The surface this binder covers is a largely helical, arginine-rich patch with a short glycine- and serine-containing loop in the middle of its sequence. It belongs to an AbiEi antitoxin C-terminal domain-containing protein from Leucobacter, and the binder is an antibody Fv.

Target: MRPVAWPETPRVRLSALAPWLEERYVAIGLTAAWVWGAARSPGDPLQCSTVGRKRPPARRAPGVAVHEHALAAADFVRIGRESVTTQMRTLCDLLRSAGTFGVESRVACRILLAREPGGRRTVQAALDAGSSRHRRIATARLASL

Starting design: VH: EVQLQESGAELMKPGASVKISCKATGYTSTRLYIEWIKQRPGHSLEWIGEIDVEDGETYYNEKVKGKVTFTADASSNTAYMQLSSLTSEDSAVYYCARGLSYLDYWGQGTTLTVSS VL: DIELTQSPATLSVTPGDSVSLSCRASQSVHYLLHWYQQKSHESPRLLIKYASESVSGIPSRFSGSGSGTDFTLSINSVETEDFGVYFCQQGMGETLTFGGGTKLDIK

Predicted structure:
């Protein structure tokens, strides 16, 4: 019988991203899904966002993609010294993604949806209250889960 | 509760243009999307397209490209639909409705008559 | 476009009867199928959302069922105020589409 590995919690996963987040960026997208245990990999490049509608720096660190997302205070949480989008915001962002809705994103969304106490209805309400970007496809993706 | 008020009935000649308005009032907890729907007498409902009133993004049914233009005034929560080069096929009732996946609030309809 | 086929085209009933109206989609719309009632000279009114979810202010005699491609609107004990045309609408595709309607008429 093999020993069980050390528990991987959101705190442990997010702290491992410190060299790239530098206490100033918020983990988003599939990187955030990985922090929450909903994805197998944090991704390459790691996905993060600035806060307060600040522009990404002109010079970017290797291995990280920095975006300018509109993040309200309720959209992310600080765990230790680093920040990540909430599970609800992470789910909504994955559903709205412009790129391919591939297997990893779909699996992440199913895991995050299964954890949401209000289920699809609550997620749909969050989509309806949020950004217009890709809203119709996000609704179709949610229904397909 | 959201209410949608459309502009009044229009009697137009072929070849003219007309602009129909849809003003939303009341509270909404969601982003305001206005869907435009056409209904000819004795026919079903036909979706024309949508506009996001906040940022002006539009999406048109391919069948009406070149016929219809949507605009919006976010400060007054008003959407507009302009129909150009009118023909008798454009005679219909035109509804606006607030769009989610479903259409929960409907305007009273604007009757357009194009007299050939 | 996702085509919605409603049947029957017309249904004549006596008040007090229970009826079922059918809507079939040309491809899966999951639960993104909604029902409307339109009375003469009125705007459509939302009756059922998401295939089976009730809408505030709608009498409980209206219910919906189905998923995927086959959907049903049921009216238990039809009342005289229920006569009119019933439409289904899908919100799955890039283009919203409506069924051709079912006219509920007095016998």
């Amino acid at each position: 019988m093999r020993p069980v590995a050390w528990p991987e919690t959101p705190r442990v996963r997010l702290s491992a991203l410190a060299p790239w987040l530098e206490e100033r960026y918020v983990a988003i997208g599939l990187t955030a899904a990985w922090v929450w245990g909903a994805a197998r990999s944090p991704g390459d490049p790691l996905q993060c966002s600035t806060v307060g509608r600040k522009r990404p720096p002109a010079r970017r660190a290797p291995g990280v993609a920095v975006h300018e997302h509109a993040l309200a205070a309720a959209d992310f949480v600080r765990i230790g010294r680093e920040s990540v989008t909430t599970q609800m915001r992470t789910l909504c962002d994955l559903l709205r993604s412009a790129g391919t809705f591939g297997v990893e994103s779909r699996v992440a969304c199913r895991i995050l949806l299964a954890r949401e106490p209000g289920g699809r209805r609550t997620v749909q309400a969050a989509l309806d209250a949020g950004s217009s970007r890709h809203r119709r496809i996000a609704t179709a993706r949610l229904a397909s889960l | 509760e959201v209410q949608l008020q459309e502009s009044g009935a229009e009697l137009m000649k072929p070849g003219a243009s007309v602009k129909i308005s849809c003003k939303a009032t009341g509270y909404t907890s969601t982003r305001l999307y206005i869907e435009w729907i056409k209904q000819r007498p004795g026919h079903s409902l036909e979706w024309i397209g949508e506009i996001d009133v906040e940022d002006g993004e539009t999406y048109y049914n391919e069948k009406v490209k070149g016929k219809v233009t949507f605009t919006a005034d976010a400060s007054s929560n008003t959407a507009y639909m302009q129909l150009s080069s009118l023909t008798s096929e454009d005679s219909a009732v035109y509804y606006c409705a607030r769009g989610l996946s479903y259409l929960d609030y409907w305007g009273q309809g604007t009757t357009l008559t194009v007299s050939s | 476009d996702i085509e919605l086929t409603q049947s029957p085209a017309t249904l004549s009933v006596t008040p007090g009867d229970s009826v079922s109206l059918s809507c079939r989609a040309s491809q899966s719309v999951h639960y993104l199928l909604h029902w409307y009632q339109q009375k003469s000279h009125e705007s459509p009114r939302l009756l059922i959302k998401y295939a089976s979810e009730s809408v505030s202010g709608i009498p409980s005699r209206f219910s919906g069922s189905g998923s995927g491609t086959d959907f049903t609107l049921s009216i238990n004990s039809v009342e005289t105020e229920d006569f009119g045309v019933y439409f289904c609408q899908q919100g799955m595709g890039e283009t919203l589409t409506f069924g051709g309607g079912t006219k509920l008429d007095i016998k």

The prefixes H: and L: mark the binder's heavy and light chains, and unprefixed residues are the target's. Numbering runs sequentially along each chain shown. All structures and binding effects here are computed rather than measured, so read them as predictions. The starting design is the current lead until a mutant displaces it.

## Mutant 1: H:Leu100

H:Leu100, in CDR-H3, rests against Asp128. With threonine in place of H:Leu100, how well does the antibody bind?

Prediction: Probably better than before, and this mutant becomes the current lead. Threonine still touches Asp128, while H:Arg31 gains contact with Ala129 and Gly130, and H:Tyr33 hydrogen-bonds to the Gly130 backbone. A small polar side chain may suit the charged aspartate better than leucine does.

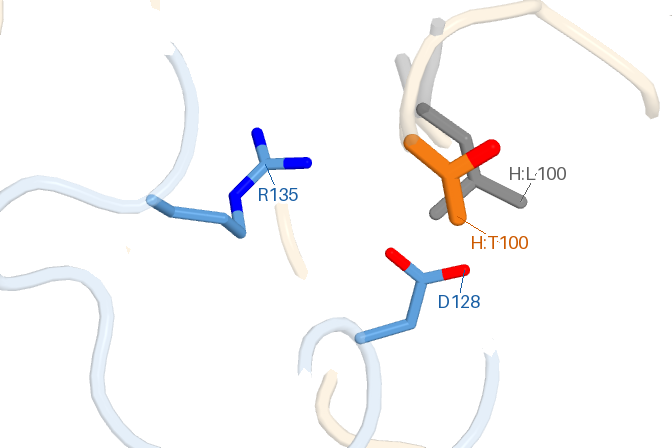
Threonine in place of H:Leu100 near Asp128 and Arg135, with the old side chain gray, the new one orange and target residues blue. Each close-up shows one of several predicted models, with close polar atoms joined by dashes; the text goes by what most predictions agree on, which may be fewer bonds.

## Mutant 2: H:Arg31 and H:Ser101

This mutant has leucine in place of H:Arg31, which lies along Ala129, Gly130 and Ser131, and isoleucine in place of H:Ser101, which grazes Arg135 and Thr139. Which binds more strongly, the mutant or the current lead?

Prediction: The current lead, by a wide margin. Isoleucine settles against Arg135 and Thr139, but leucine finds no lasting contact. The H:Tyr33 bond to Gly130 and the H:Glu50 salt bridge to Arg135 also disappear. These losses probably outweigh the added packing, though either mutation could be responsible.

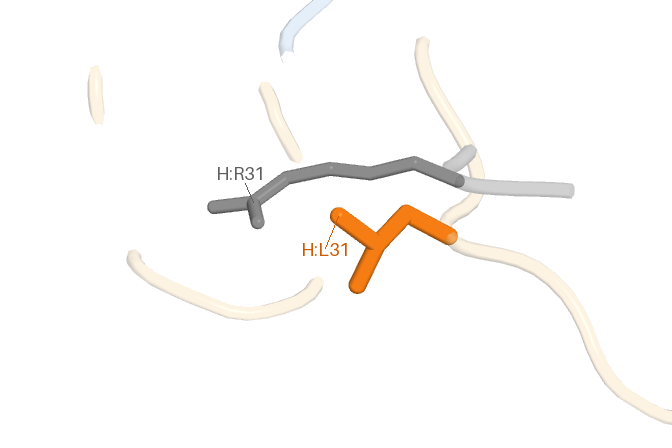
Leucine in place of H:Arg31, with the earlier binder superimposed on the new pose and no target residue near enough to draw.

## Mutant 3: L:Tyr50 and L:Glu53

Both of these CDR-L2 residues touch Arg121, and the glutamate forms a salt bridge with it. Does arginine in place of L:Tyr50, together with phenylalanine in place of L:Glu53, help or harm binding?

Prediction: It harms binding severely. No reliable pose emerges, so the new contacts are unknown. Removing Arg121's acidic partner while adding a positive charge nearby is a plausible cause.

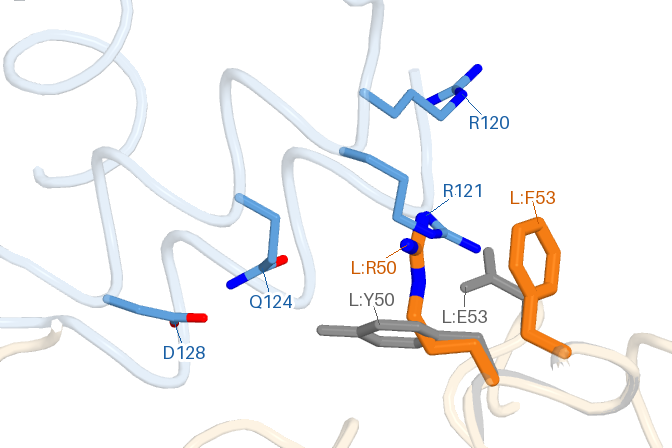
Arginine in place of L:Tyr50 and phenylalanine in place of L:Glu53, overlaid on the earlier pose near Arg120, Arg121, Gln124 and Asp128.

## Mutant 4: L:His30 and L:Met92

L:His30 in CDR-L1 contacts Ala143 and Ser144, and L:Met92 in CDR-L3 contacts Ala140. Does binding get worse or better with tyrosine in place of L:His30 and arginine in place of L:Met92?

Prediction: Better, most likely, and both mutations are carried forward. Tyrosine keeps histidine's partners, arginine only brushes Arg136 and Ala140, and H:Thr100 gains a backbone hydrogen bond to Arg136. The larger ring may cover the helix end more fully, but neither mutation can be credited alone.

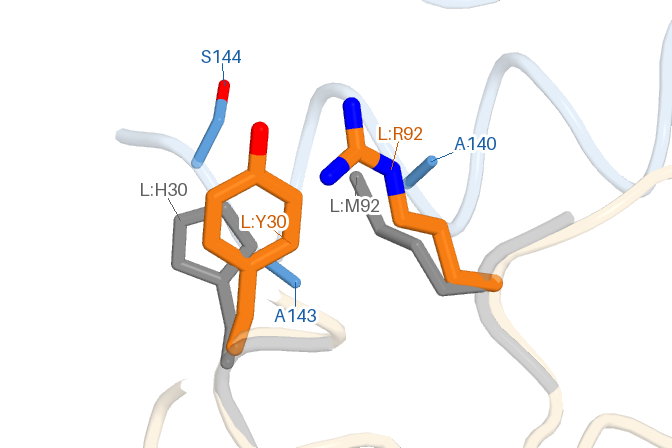
Tyrosine in place of L:His30 and arginine in place of L:Met92, with Ala140, Ala143 and Ser144.

## Mutant 5: H:Glu35 and H:Tyr59

H:Glu35 forms salt bridges with Arg135 and Arg136, while H:Tyr59 touches and hydrogen-bonds to Ser132. Does threonine in place of each reduce the binder's hold on the target?

Prediction: Yes, the hold is reduced. Neither threonine keeps a steady contact with the target, and new packing elsewhere, on Arg135 and Gln124, does not compensate. Threonine is probably too short at these sites, and it lacks glutamate's charge.

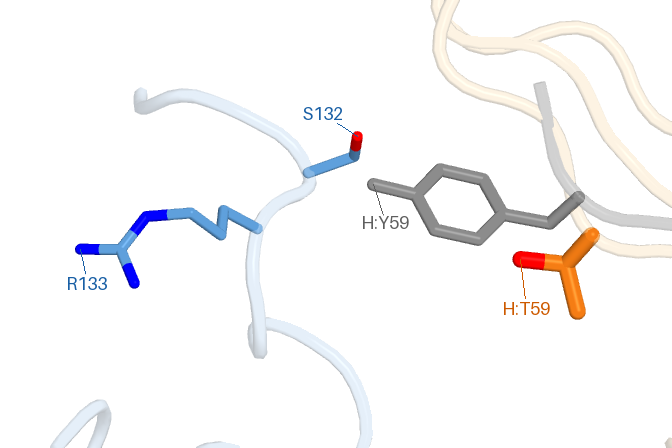
Threonine in place of H:Tyr59, with Ser132 and Arg133.

## Mutant 6: H:Tyr33 and L:Leu96

H:Tyr33 hydrogen-bonds to the loop backbone from Gly130 to Ser132 and leans on Ser132 and Arg135. L:Leu96 touches Arg136. With arginine in place of H:Tyr33 and tryptophan in place of L:Leu96, where does the mutant stand relative to the current lead?

Prediction: Ahead, and it becomes the current lead. Arginine hydrogen-bonds to Ser132 and to the backbones of Asp128 and Gly130, despite lying close to the like-charged Arg135. Tryptophan lies against Arg136, which gains contacts with H:Tyr59 and L:Glu94 but loses its salt bridge to H:Glu35. The H:Thr100 backbone bond shifts to Arg135. Arginine suits backbone carbonyls, and an indole offers Arg136 a broad aromatic face, so either mutation could drive the gain.

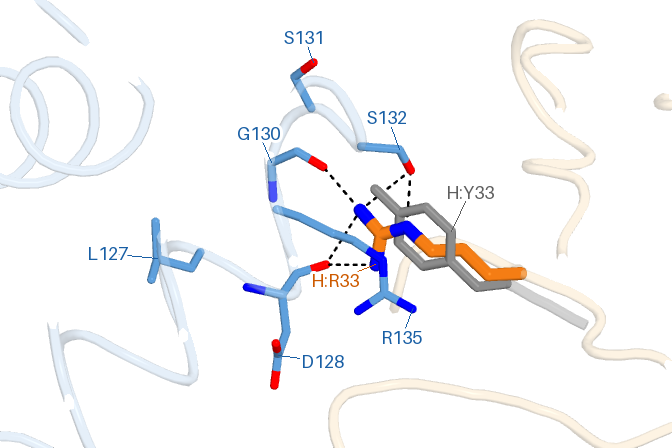
Arginine in place of H:Tyr33, with Asp128, Gly130, Ser132 and Arg135.

## Mutant 7: H:Glu50 and H:Thr100

H:Glu50 pairs with both Arg135 and Arg136, while H:Thr100 touches Asp128 and makes a backbone bond to Arg135. With phenylalanine in place of H:Glu50 and leucine in place of H:Thr100, how well does the antibody bind?

Prediction: Probably far less well than before. Phenylalanine touches Arg136 but cannot form salt bridges, and H:Glu35 switches from Arg135 to Arg136. Leucine still meets Asp128, without the backbone bond. Stripping Arg135 of its acidic partners probably adds to the cost of leucine, already the weaker choice in mutant 1.

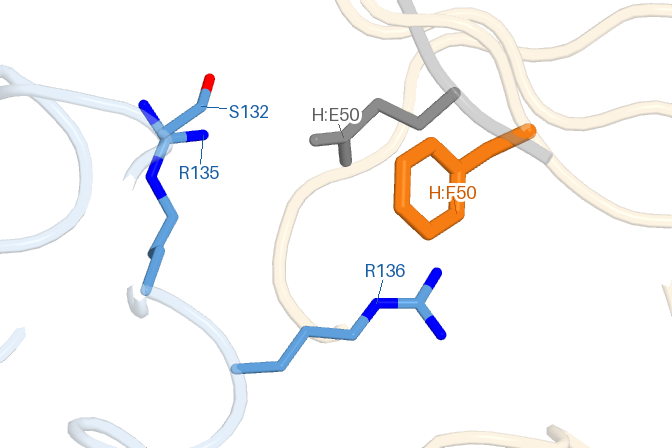
Phenylalanine in place of H:Glu50, with Ser132, Arg135 and Arg136.

## Mutant 8: H:Arg33 and L:Leu32

This mutant has lysine in place of H:Arg33, which bonds to Asp128, Gly130 and Ser132, and valine in place of L:Leu32, which sits on Thr139 and Ala143. Ranked against the current lead, is it the stronger or the weaker binder?

Prediction: The current lead appears much stronger. The mutant cannot be placed on the target with confidence, so contacts offer no explanation. Both mutations look conservative, but lysine lacks arginine's spread of hydrogen-bond donors, and valine may fall short of the helix.

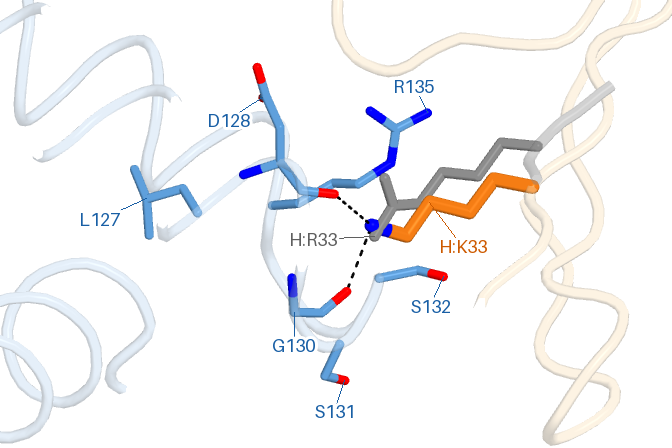
Lysine in place of H:Arg33, with Asp128, Gly130, Ser132 and Arg135.

## Mutant 9: L:Tyr30

L:Tyr30 covers Ala143 and Ser144. Does phenylalanine in place of L:Tyr30 help or harm binding?

Prediction: Neither, really, so the current lead keeps tyrosine. Phenylalanine covers the same residues, which suggests that the ring makes the contact and the hydroxyl adds little.

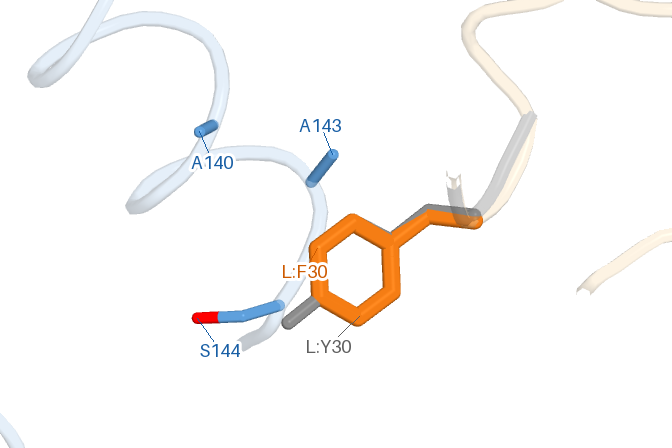
Phenylalanine in place of L:Tyr30, with Ala140, Ala143 and Ser144.

## Mutant 10: H:Thr100 and L:Tyr31

H:Thr100 meets Asp128 and Arg135, and L:Tyr31 spans Arg120 and Ala143. Does binding get worse or better with leucine in place of each?

Prediction: Much worse, most likely. H:Leu100 retains both the Asp128 contact and the backbone bond to Arg135, but L:Leu31 no longer engages the target. Losing the tyrosine ring probably matters, although its cost cannot be separated from that of restoring H:Leu100.

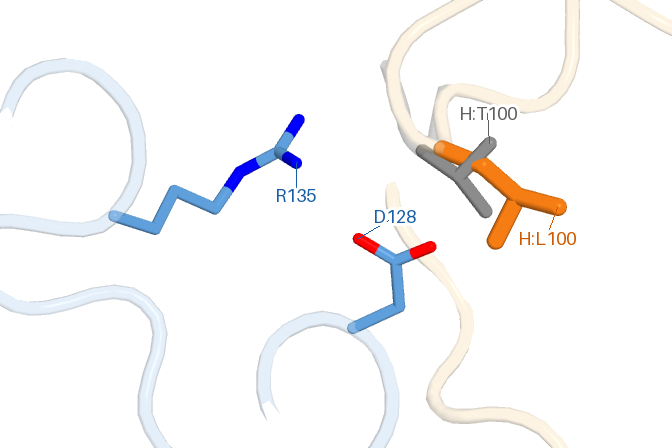
Leucine in place of H:Thr100, with Asp128 and Arg135.

## Mutant 11: H:Arg33 and L:Leu32

H:Arg33 bonds to Asp128, Gly130 and Ser132, and L:Leu32 rests on Thr139 and Ala143. Does tyrosine in place of H:Arg33, with methionine in place of L:Leu32, reduce the binder's hold?

Prediction: Yes, the hold weakens. Tyrosine keeps the bonds to the Asp128 and Gly130 backbones but not the one to Ser132. Methionine keeps leucine's partners, and H:Glu35 trades Arg135 for Arg136. The missing serine bond may contribute, but this pair cannot show which mutation is at fault.

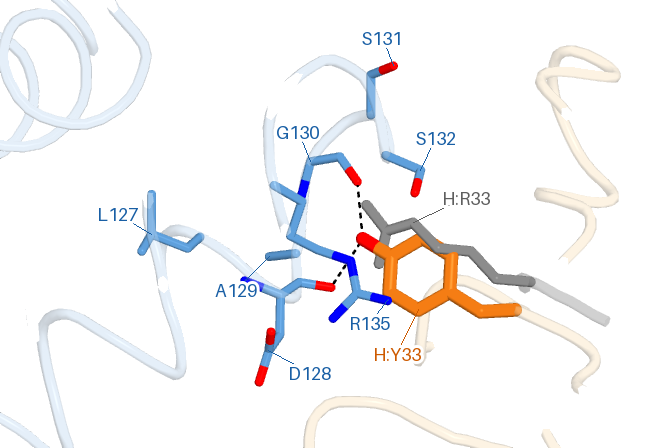
Tyrosine in place of H:Arg33, with Asp128, Gly130, Ser132 and Arg135.

## Mutant 12: L:Tyr50

L:Tyr50 lies against Arg121. With arginine in place of L:Tyr50 and no other change, where does the mutant stand relative to the current lead?

Prediction: Behind it. The new arginine sits close to Arg121, probably exchanging favorable ring packing for charge repulsion. The same effect may account for part of the loss in mutant 3.

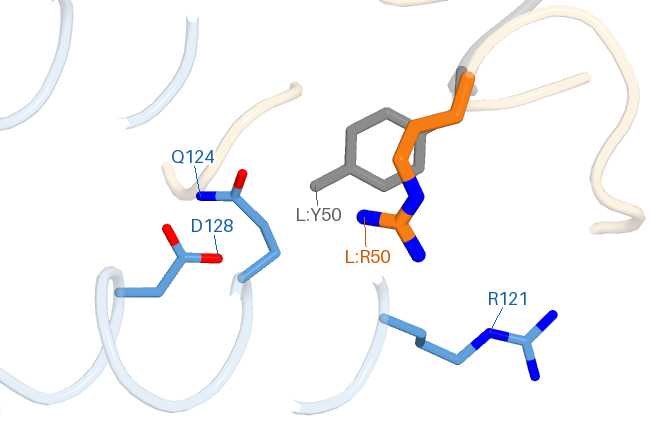
Arginine in place of L:Tyr50, with Arg121, Gln124 and Asp128.

## Mutant 13: L:Leu32

L:Leu32 fits against Thr139 and Ala143, one helical turn apart. With only methionine in place of L:Leu32, how well does the antibody bind?

Prediction: Probably less well than before. Methionine touches the same residues, so the local contacts do not explain the drop. Elsewhere, H:Glu35 loses its salt bridge to Arg135 and H:Arg31 gains a bond to the Gly130 backbone. Branched leucine may seat the binder better than flexible methionine. Since methionine is costly by itself, mutant 11 does not establish the value of H:Arg33.

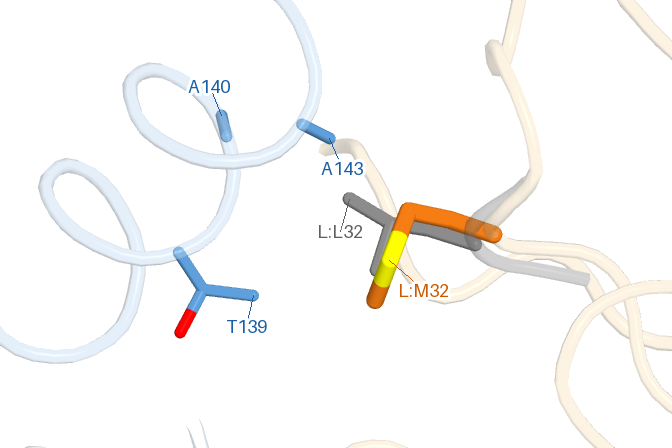
Methionine in place of L:Leu32, with Thr139, Ala140 and Ala143.

## Mutant 14: H:Glu50

This mutant has glycine in place of H:Glu50, the CDR-H2 residue that forms salt bridges with Arg135 and Arg136. Which binds more strongly, the mutant or the current lead?

Prediction: The current lead. Glycine makes no lasting contact, H:Glu35 also lets go of Arg135, and H:Tyr59 leaves Ser132, which H:Glu57 now touches. This single mutation supports the idea that the carboxylate helps anchor the arginine pair, in agreement with mutant 7.

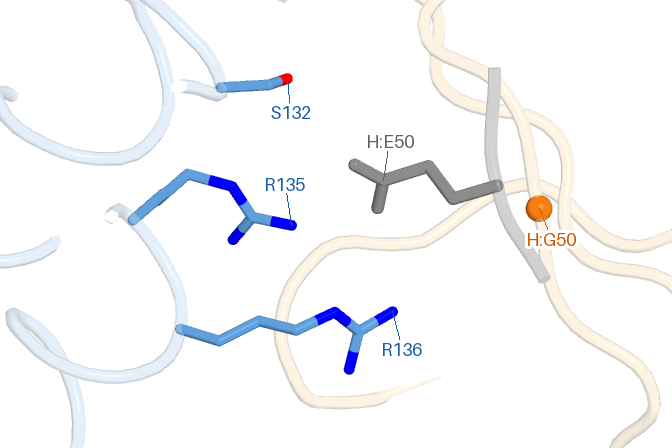
Glycine in place of H:Glu50, with Ser132, Arg135 and Arg136.

## Mutant 15: H:Asp52 and L:Tyr31

H:Asp52 hydrogen-bonds to Ser132, and L:Tyr31 contacts Arg120 and Ala143. Does serine in place of H:Asp52, with lysine in place of L:Tyr31, help or harm binding?

Prediction: It harms binding greatly. The modeled pose is too uncertain to read contacts from. Lysine may be repelled by Arg120, and serine may fail to reach Ser132.

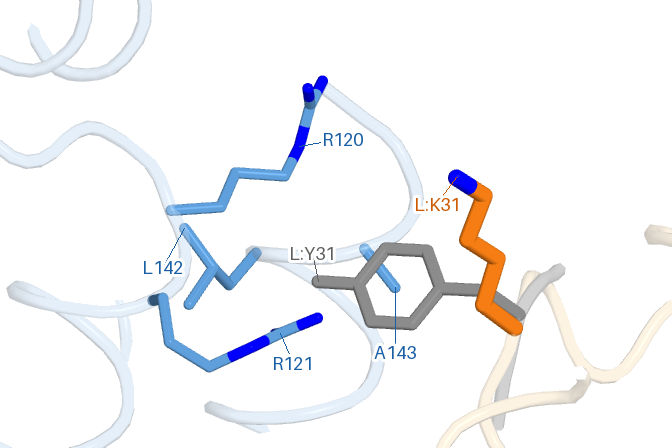
Lysine in place of L:Tyr31, overlaid on the earlier pose near Arg120, Arg121, Leu142 and Ala143.

## The best design and what the target wants

Mutant 6 is the best design overall and is predicted to bind far better than the start. It carries H:Arg33, H:Thr100, L:Tyr30, L:Arg92 and L:Trp96, and its interface is modeled with confidence.

Final design: VH: EVQLQESGAELMKPGASVKISCKATGYTSTRLRIEWIKQRPGHSLEWIGEIDVEDGETYYNEKVKGKVTFTADASSNTAYMQLSSLTSEDSAVYYCARGTSYLDYWGQGTTLTVSS VL: DIELTQSPATLSVTPGDSVSLSCRASQSVYYLLHWYQQKSHESPRLLIKYASESVSGIPSRFSGSGSGTDFTLSINSVETEDFGVYFCQQGRGETWTFGGGTKLDIK

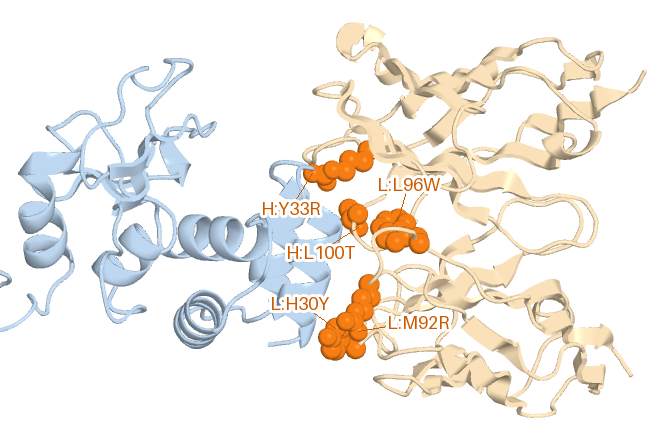
The whole final complex, with the target pale blue, the binder pale orange and the side chains that differ from the start as orange spheres.

The predictions favor meeting this target's arginines with acids and aromatic rings. H:Glu50 and H:Glu35 serve the Arg135 and Arg136 pair, with L:Trp96 alongside, while L:Tyr50 and L:Glu53 meet Arg121 and L:Tyr31 meets Arg120. Around the Ser132 loop they favor hydrogen-bonding side chains such as H:Arg33, H:Asp52 and H:Tyr59. They also prefer small, polar H:Thr100 beside Asp128, L:Leu32 on Thr139 and Ala143, and either tyrosine or phenylalanine at L:30.

Single mutations support H:Glu50, H:Thr100, L:Leu32 and L:Tyr50, whereas the benefit of the others is inferred from paired changes. The predictions argue against removing the acids, giving up the ring at L:31, placing a positive charge at L:50, or assuming that a similar hydrophobic residue can stand in for L:Leu32.